Q: What is the target, and what does the binder look like at the start?

A: The target is holo-[acyl-carrier-protein] synthase from Hyphomicrobiales, the enzyme that attaches the phosphopantetheine arm to acyl carrier protein. The sequence used may be one domain of it.

Target sequence: MIIGVGTDIHELERTADAIKRRGIGYLERLFTVNEIAAGKNRRDAAGFFARRFAAKEACAKALGTGITGRVNWHDIEITRDGPGAPKIALSGGALQRARRLAPKCTEIHAHVSLATARGLCVAVVVLEARPVWCDQSL

The binder is a 92-residue minibinder: a loop at the start of the chain, followed by three helices.

Starting design: NNPDEADENDPGYRKYVKMAEARGLTRLMLAMYITAFLVENLMKKLTPESARKLVDAVVAYFEKETGDKKLADELRALLDELYEEHKKEYNQ

Predicted complex (target, then binder):
Amino acid sequence: MIIGVGTDIHELERTADAIKRRGIGYLERLFTVNEIAAGKNRRDAAGFFARRFAAKEACAKALGTGITGRVNWHDIEITRDGPGAPKIALSGGALQRARRLAPKCTEIHAHVSLATARGLCVAVVVLEARPVWCDQSL
Amino acid sequence: NNPDEADENDPGYRKYVKMAEARGLTRLMLAMYITAFLVENLMKKLTPESARKLVDAVVAYFEKETGDKKLADELRALLDELYEEHKKEYNQ
Repeated sequence: MIIGVGTDIHELERTADAIKRRGIGYLERLFTVNEIAAGKNRRDAAGFFARRFAAKEACAKALGTGITGRVNWHDIEITRDGPGAPKIALSGGALQRARRLAPKCTEIHAHVSLATARGLCVAVVVLEARPVWCDQSL
Repeated sequence: NNPDEADENDPGYRKYVKMAEARGLTRLMLAMYITAFLVENLMKKLTPESARKLVDAVVAYFEKETGDKKLADELRALLDELYEEHKKEYNQ
């Protein structure tokens, strides 16, 4: 079952300008060490981080909270294993929120899709709860 | 080829960018077509029941964020077509 959907529309230039003005401190505030390592040496680094910024915003909207209080930037990590599709790893307050939205005896699946064209980044996130066998020991 | 993270060189994605270009490439039109492409890719991972909910939620978000009901109605029409194709393929 769908437990949340979020979208975000983000201008690449805003991320590019933030990186130019604030440098690594900006990246460290928003992105995990793994995300920074994956993106910092790319030819399209600004696009890489802009898409992940949009994905984090979309995920926070899917959680129903935005990036506020217990749901922090680093709790939502956009990962990628080799040539595979991007994935979302939830931790901390974001994971706790997702568990509260999901029914008991379900596994949470986060799906993300990202694109950039003409300096515009768009992300769509779906949070899905799938039934799993669960020992409901009384 | 990674359909879940694309740029304007992705063949499937270029179709949508060209449709936006044919209509004068306003930023809201581009946002609509990019959104449709992303939703089409996500549908492939979902049941028709879940894909219907995805479509409805995305159209609502697009209207709320952009304030453009006319483009939101166009997005719904486009996504409903993509949804029906997904449903047909899923049941085969």

Q: How does the starting design sit on the target?

A: Helix 2 of the binder lies across the target's strands, with L30, I34, L38 and L42 touching nonpolar residues such as A115, A117, L120, V122 and V124. Helix 3 covers a neighboring patch: L54 and A57 meet the target's V5, V58 meets T7, and Y61 reaches G6, T7 and K61. The opening loop adds polar contacts. D4 and A6 pair with the target through their backbones, while the acidic E5 forms salt bridges with the target's R51, R52 and R80. E8 and E21 do the same with its R118, and Y13 on helix 1 rests against A115 and A117.

Q: How are the mutants compared?

A: Each one is built on the running best, which at first is the starting design. Every effect described here rests on how a structure prediction model scores the interface; structures and outcomes alike are computed, not measured.

Q: What happens with L38Y, in the middle of helix 2, where the binder faces the target's strands?

A: The mutant scores far below the running best, so L38 stays. Leucine touches the target's S113, L114, A115, V122, A123 and V124. Tyrosine keeps the first three and adds a hydrogen bond to the backbone of L114, but loses the other three. Elsewhere, E5 loses its salt bridge with R52 and E8 loses its own with R118. A likely reason is that the bulky ring is a poor fit against these closely spaced strands.

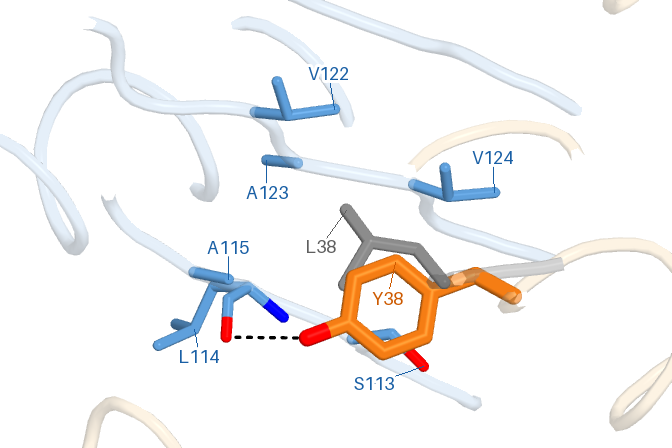
Close-up of L38Y, with the old side chain in gray, the new one in orange and the target's S113, L114, A115, V122, A123 and V124 in blue. In every panel, a dashed line is a polar contact in that particular model; only those that persist from model to model count as bonds in the text.

Q: L25 sits in the loop between helices 1 and 2. What does L25I do there?

A: It scores level with the running best and is not carried forward. Leucine rests against the target's R118, and isoleucine makes only slight contact with it. The two side chains are equally nonpolar and the same size, which probably explains why so little changes.

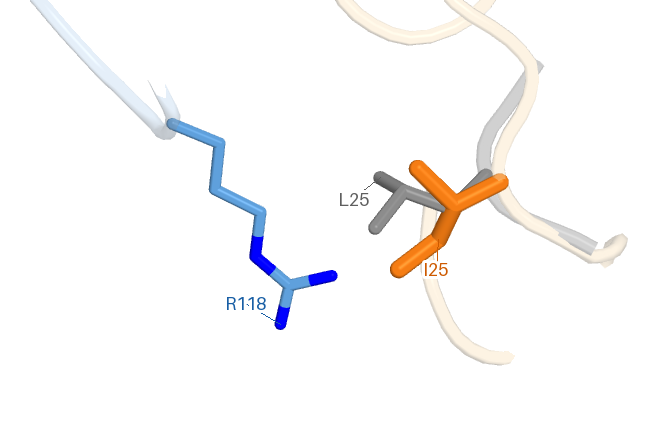
Close-up of L25I beside the target's R118.

Q: Further along helix 2, how does L42Q fare?

A: No real difference: the mutant scores about even, and L42 remains. Leucine lies against the target's H111, V112, S113 and V124. Glutamine still touches H111 and S113, and its side chain hydrogen-bonds to S113 and to the backbones of H111 and V124. The new polar contacts may make up for the lost nonpolar ones.

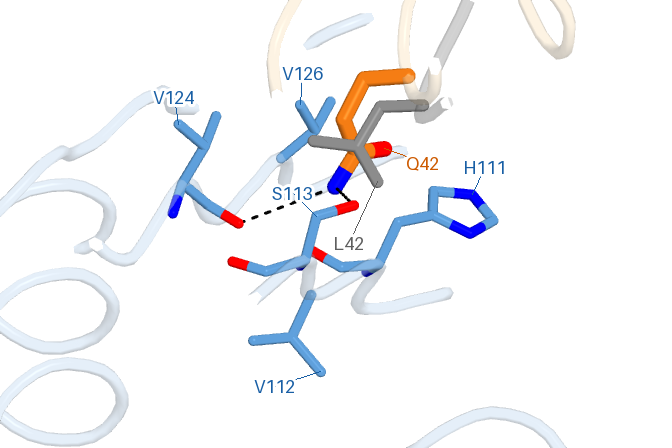
Close-up of L42Q with the target's H111, V112, S113, V124 and V126.

Q: Two mutations now come together, L38N on helix 2 and Y61I on helix 3. What is their joint effect?

A: The pair scores above the running best, so both mutations are carried forward. N38 still touches S113, L114 and V124 of the target, and its side chain now hydrogen-bonds to S113 and to the backbones of L114 and V122. I61 gives up tyrosine's contacts with G6 and K61, keeps T7 and gains V5. I34 also picks up A115 and L120. A smaller side chain may simply suit position 38 better, but nothing here separates the two mutations.

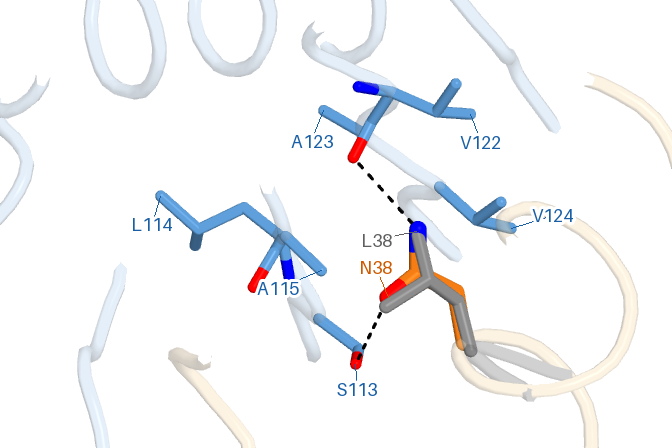
Close-up of L38N with the target's S113, L114, A115, V122, A123 and V124.

Q: P3 lies in the opening loop. What does P3D change?

A: Its score matches the running best, and P3 stays. Proline has no lasting contact with the target, and aspartate only brushes R80. The neighboring D4 loses its backbone hydrogen bond to S113. With so little contact before or after, a small effect is unsurprising.

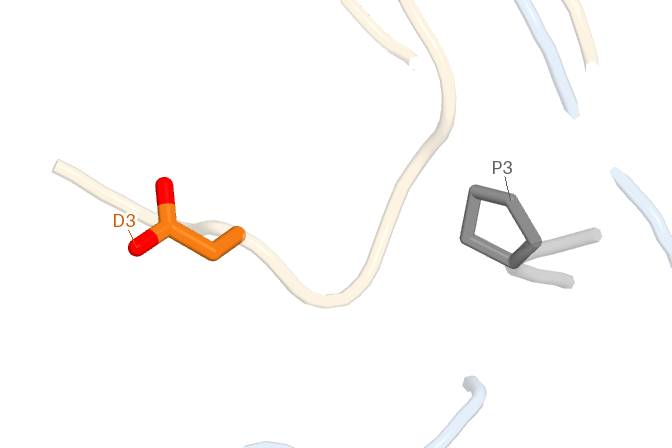
Close-up of P3D, with the old binder laid onto the new pose and no target residue close enough to be drawn.

Q: What if E21K on helix 1 is combined with K45H on helix 2?

A: The double mutant scores on a par with the running best, and neither mutation is kept. E21 forms a salt bridge with the target's R118, whereas K21 places a like charge near it. H45 still touches H111, as lysine did, and its backbone hydrogen-bonds to R130. Losing the salt bridge ought to be unfavorable, yet no penalty shows, and the pair cannot reveal whether H45 offsets it.

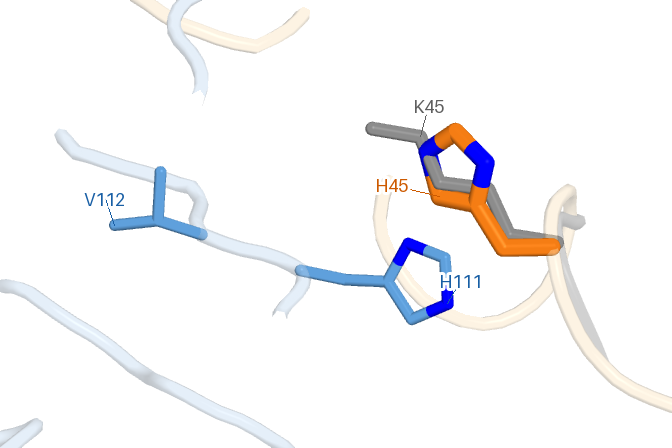
Close-up of K45H with the target's H111 and V112.

Q: D4 belongs to the stretch of opening loop that runs beside the target. What does D4N do?

A: It scores the same, near enough, and D4 is retained. Both residues touch the target's A85 and P86 and share a backbone-to-backbone hydrogen bond with L114. Asparagine also touches S113, though the backbone hydrogen bond to S113 is gone. The mutation removes a charge that has no salt bridge here, which may be why it matters little.

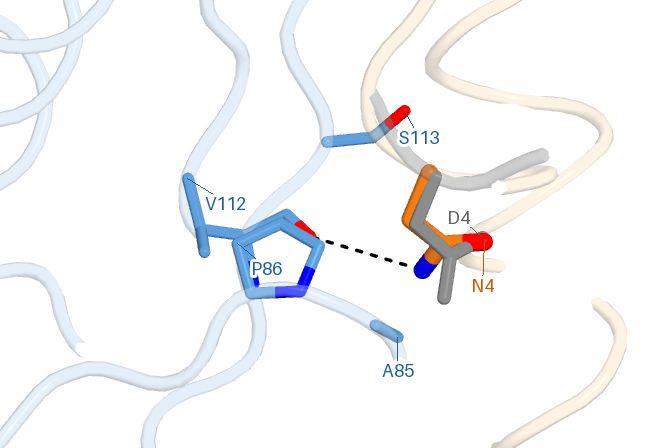
Close-up of D4N with the target's A85, P86, V112 and S113.

Q: Next door, E5R reverses a charge. What follows?

A: Surprisingly little: the mutant scores level with the running best, and E5 stays. Glutamate touches the target's R51, P86 and L114 and forms salt bridges with R51, R52 and R80. Arginine, which would be repelled by those positive charges, keeps no lasting contact. D4 moves off A85 and P86 and forms a salt bridge with R52, which perhaps recovers part of the loss.

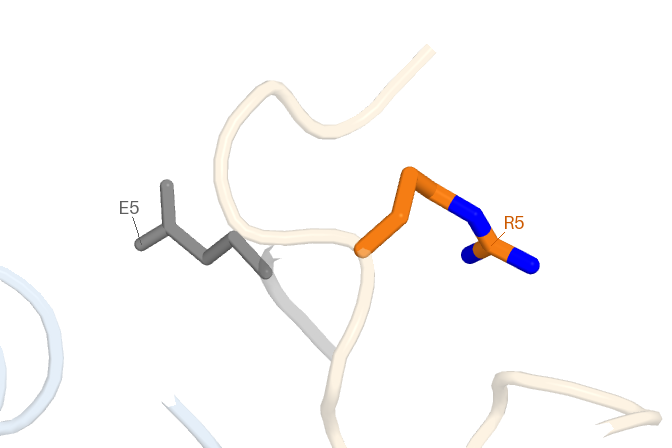
Close-up of E5R, with the old binder laid onto the new pose and no target residue close enough to be drawn.

Q: What do L42F on helix 2 and A57D on helix 3 do as a pair?

A: Together they score below the running best, and both are dropped. F42 touches the same target residues as leucine: H111, V112, S113, V124 and V126. D57 still meets V5, as alanine did. In the opening loop, D4 leaves A85 and P86 for a salt bridge with R52. A charged aspartate against nonpolar V5 could be unfavorable, but the larger ring at 42 could equally be at fault.

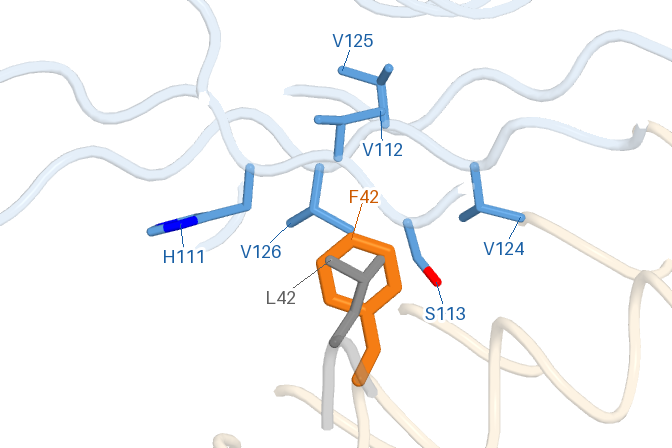
Close-up of L42F with the target's H111, V112, S113, V124, V125 and V126.

Q: How does the running best respond to D4F in the opening loop together with I61W on helix 3?

A: The score hardly moves, and neither mutation is adopted. F4 keeps A85, P86 and the backbone pairing with L114, and adds a contact with S113. W61 holds on to T7 and trades V5 for I9. Around them, A31 loses I9, and V58 loses T7. Both new side chains are large and nonpolar and find nonpolar neighbors, which may be why they are tolerated.

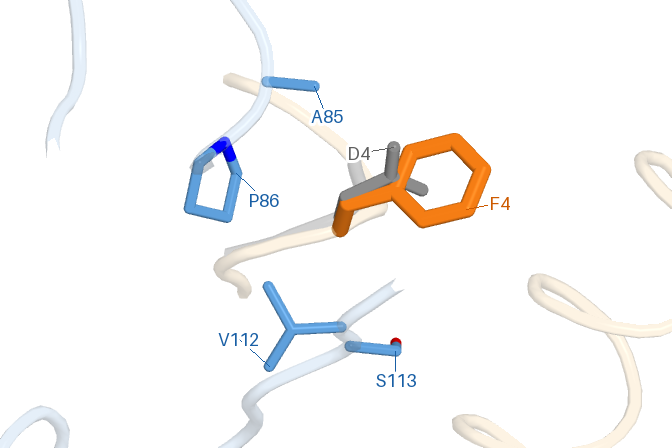
Close-up of D4F with the target's A85, P86, V112 and S113.

Q: And I61L alone, at that same helix 3 position?

A: This one also scores about the same, and I61 remains. Leucine keeps isoleucine's contacts with V5 and T7 and adds G6, while E65 gains a hydrogen bond to T7. Swapping one nonpolar side chain for another of equal size plausibly leaves the patch much as it was.

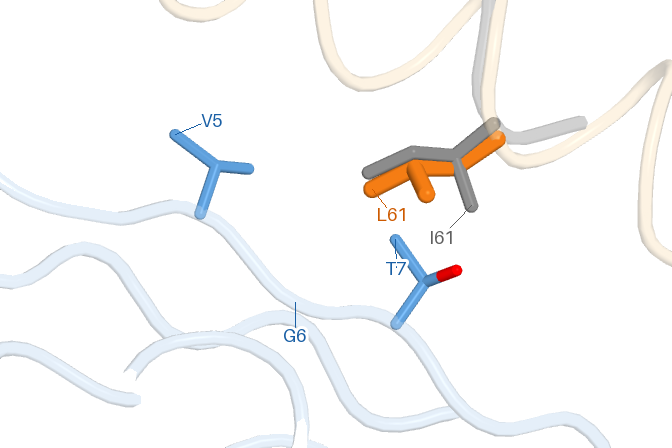
Close-up of I61L with the target's V5, G6 and T7.

Q: T26 sits just before helix 2. What does T26S do?

A: Nothing noticeable; it scores even with the running best and is not carried forward. Neither threonine nor serine has a lasting contact with the target, so the lack of effect fits.

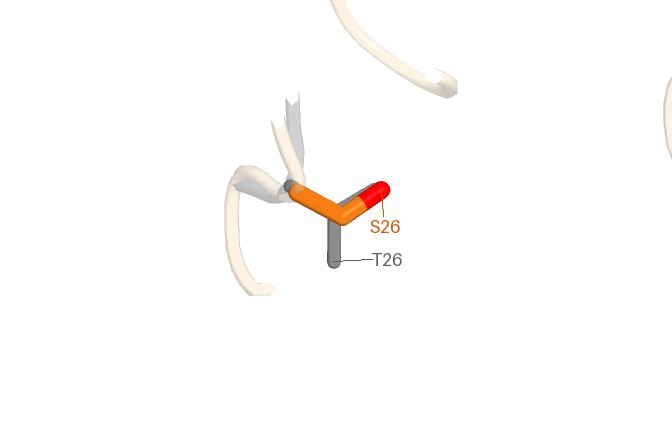
Close-up of T26S, with no target residue close enough to be drawn.

Q: What comes of D7L in the opening loop combined with N38W on helix 2?

A: The double mutant scores far below the running best, and D7 and N38 both stay. The whole binder shifts its pose. L7 now rests against A115, and W38 lies against H111, V112, S113, V124 and V126, but asparagine's hydrogen bonds are gone. D4 leaves A85 and P86 and forms a salt bridge with R51. Tryptophan is probably too bulky for position 38, though D7L could also contribute.

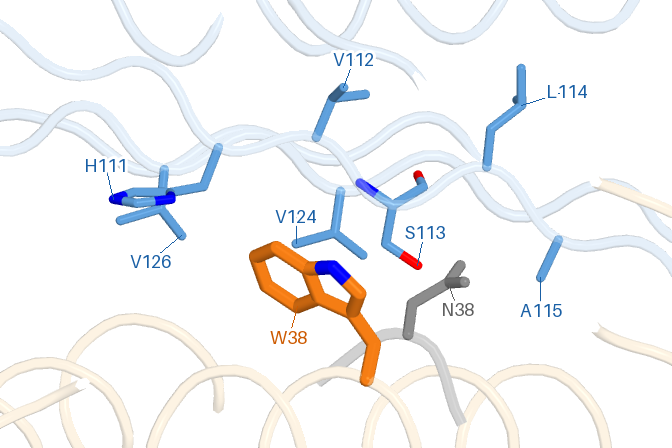
Close-up of N38W with the target's H111, V112, S113, L114, A115, V124 and V126.

Q: Y13 is on helix 1, facing the target's strand around A115. What does Y13L do?

A: It scores above the running best and is carried forward. In the running best, tyrosine touches A115, T116 and A117 and hydrogen-bonds to the backbone of T116. Leucine keeps only A115. N2 gains G84 and A85, and V17 gains R118, while D4 and N41 each lose a hydrogen bond to S113. The contacts listed do not explain the gain, since the new side chain itself makes fewer of them.

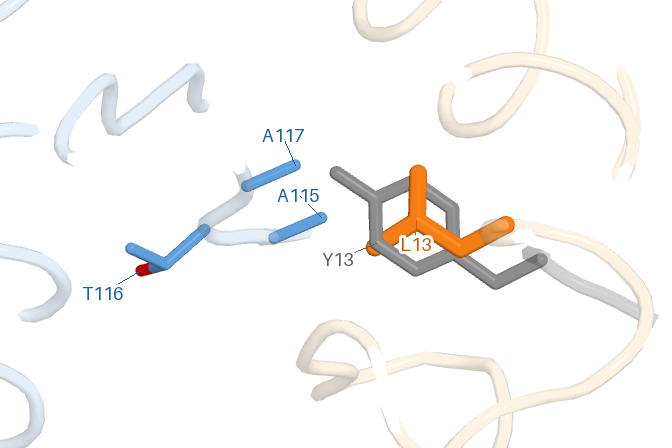
Close-up of Y13L with the target's A115, T116 and A117.

Q: With N38A on helix 2 and E65R on helix 3 made together, what changes?

A: Very little: the mutant scores alongside the running best, and both mutations are left out. A38 loses asparagine's side-chain hydrogen bonds to S113 and the backbone of V122, keeping V124 and a hydrogen bond from its own backbone to S113. At 65, a salt bridge with the target's K61 gives way to a like charge near it. Alanine is small, so it probably fits at 38, but the pair cannot show what either mutation does alone.

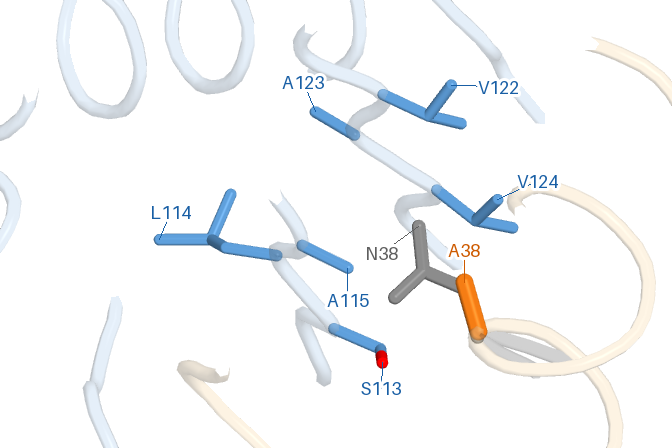
Close-up of N38A with the target's S113, L114, A115, V122, A123 and V124.

Q: What does D4L do in the opening loop?

A: It too scores no differently to speak of, and D4 stays. Leucine keeps A85, P86 and the backbone pairing with L114 and adds S113, while L13 loses its contact with A115. As the backbone pairing is unchanged, the side chain here may matter less than the loop's path.

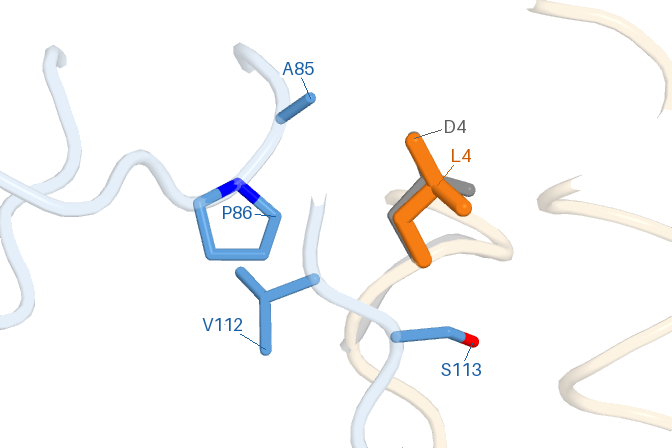
Close-up of D4L with the target's A85, P86, V112 and S113.

Q: Which design is the overall best?

A: It is the starting design with L38N, Y61I and Y13L, and it scores far above the start. Its interface is predicted with confidence, though whether it really binds is unknown.

Final design: NNPDEADENDPGLRKYVKMAEARGLTRLMLAMYITAFNVENLMKKLTPESARKLVDAVVAIFEKETGDKKLADELRALLDELYEEHKKEYNQ

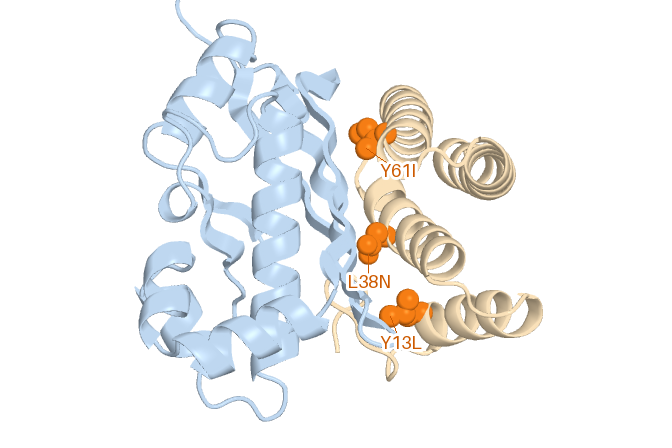
The whole final complex, with the target in pale blue, the binder in pale orange and the side chains that differ from the start as orange spheres.

Q: What does this target want from a binder?

A: The predictions favor a helix laid across the strands H111 to A117 and L120 to V126, with nonpolar side chains at 30, 34 and 42. Position 42 also accepts glutamine; phenylalanine there scored lower, but only alongside A57D. Position 38 favors a small side chain. Asparagine came in with a gain and alanine held level, each with a partner mutation, while tyrosine alone scored far lower, as did tryptophan paired with D7L. The hydrogen bonds of N38 are therefore not shown to be essential.

On helix 3, position 61 works with isoleucine or leucine against V5 and T7, and tryptophan is tolerated alongside D4F. On helix 1, leucine is favored over tyrosine at 13, for reasons the contacts leave open.

In the opening loop, position 4 accepts polar and nonpolar side chains alike while its backbone pairs with L114. Acidic residues at 5, 21 and 65 suit the target's arginines and lysine on charge grounds, yet reversing them cost nothing visible, singly at 5 and with partners at 21 and 65. Their salt bridges look helpful in principle rather than proven.

What the predictions advise against most clearly is a bulky aromatic ring at 38. A charge at 57, against V5, is a more doubtful warning, because it was tried only together with L42F.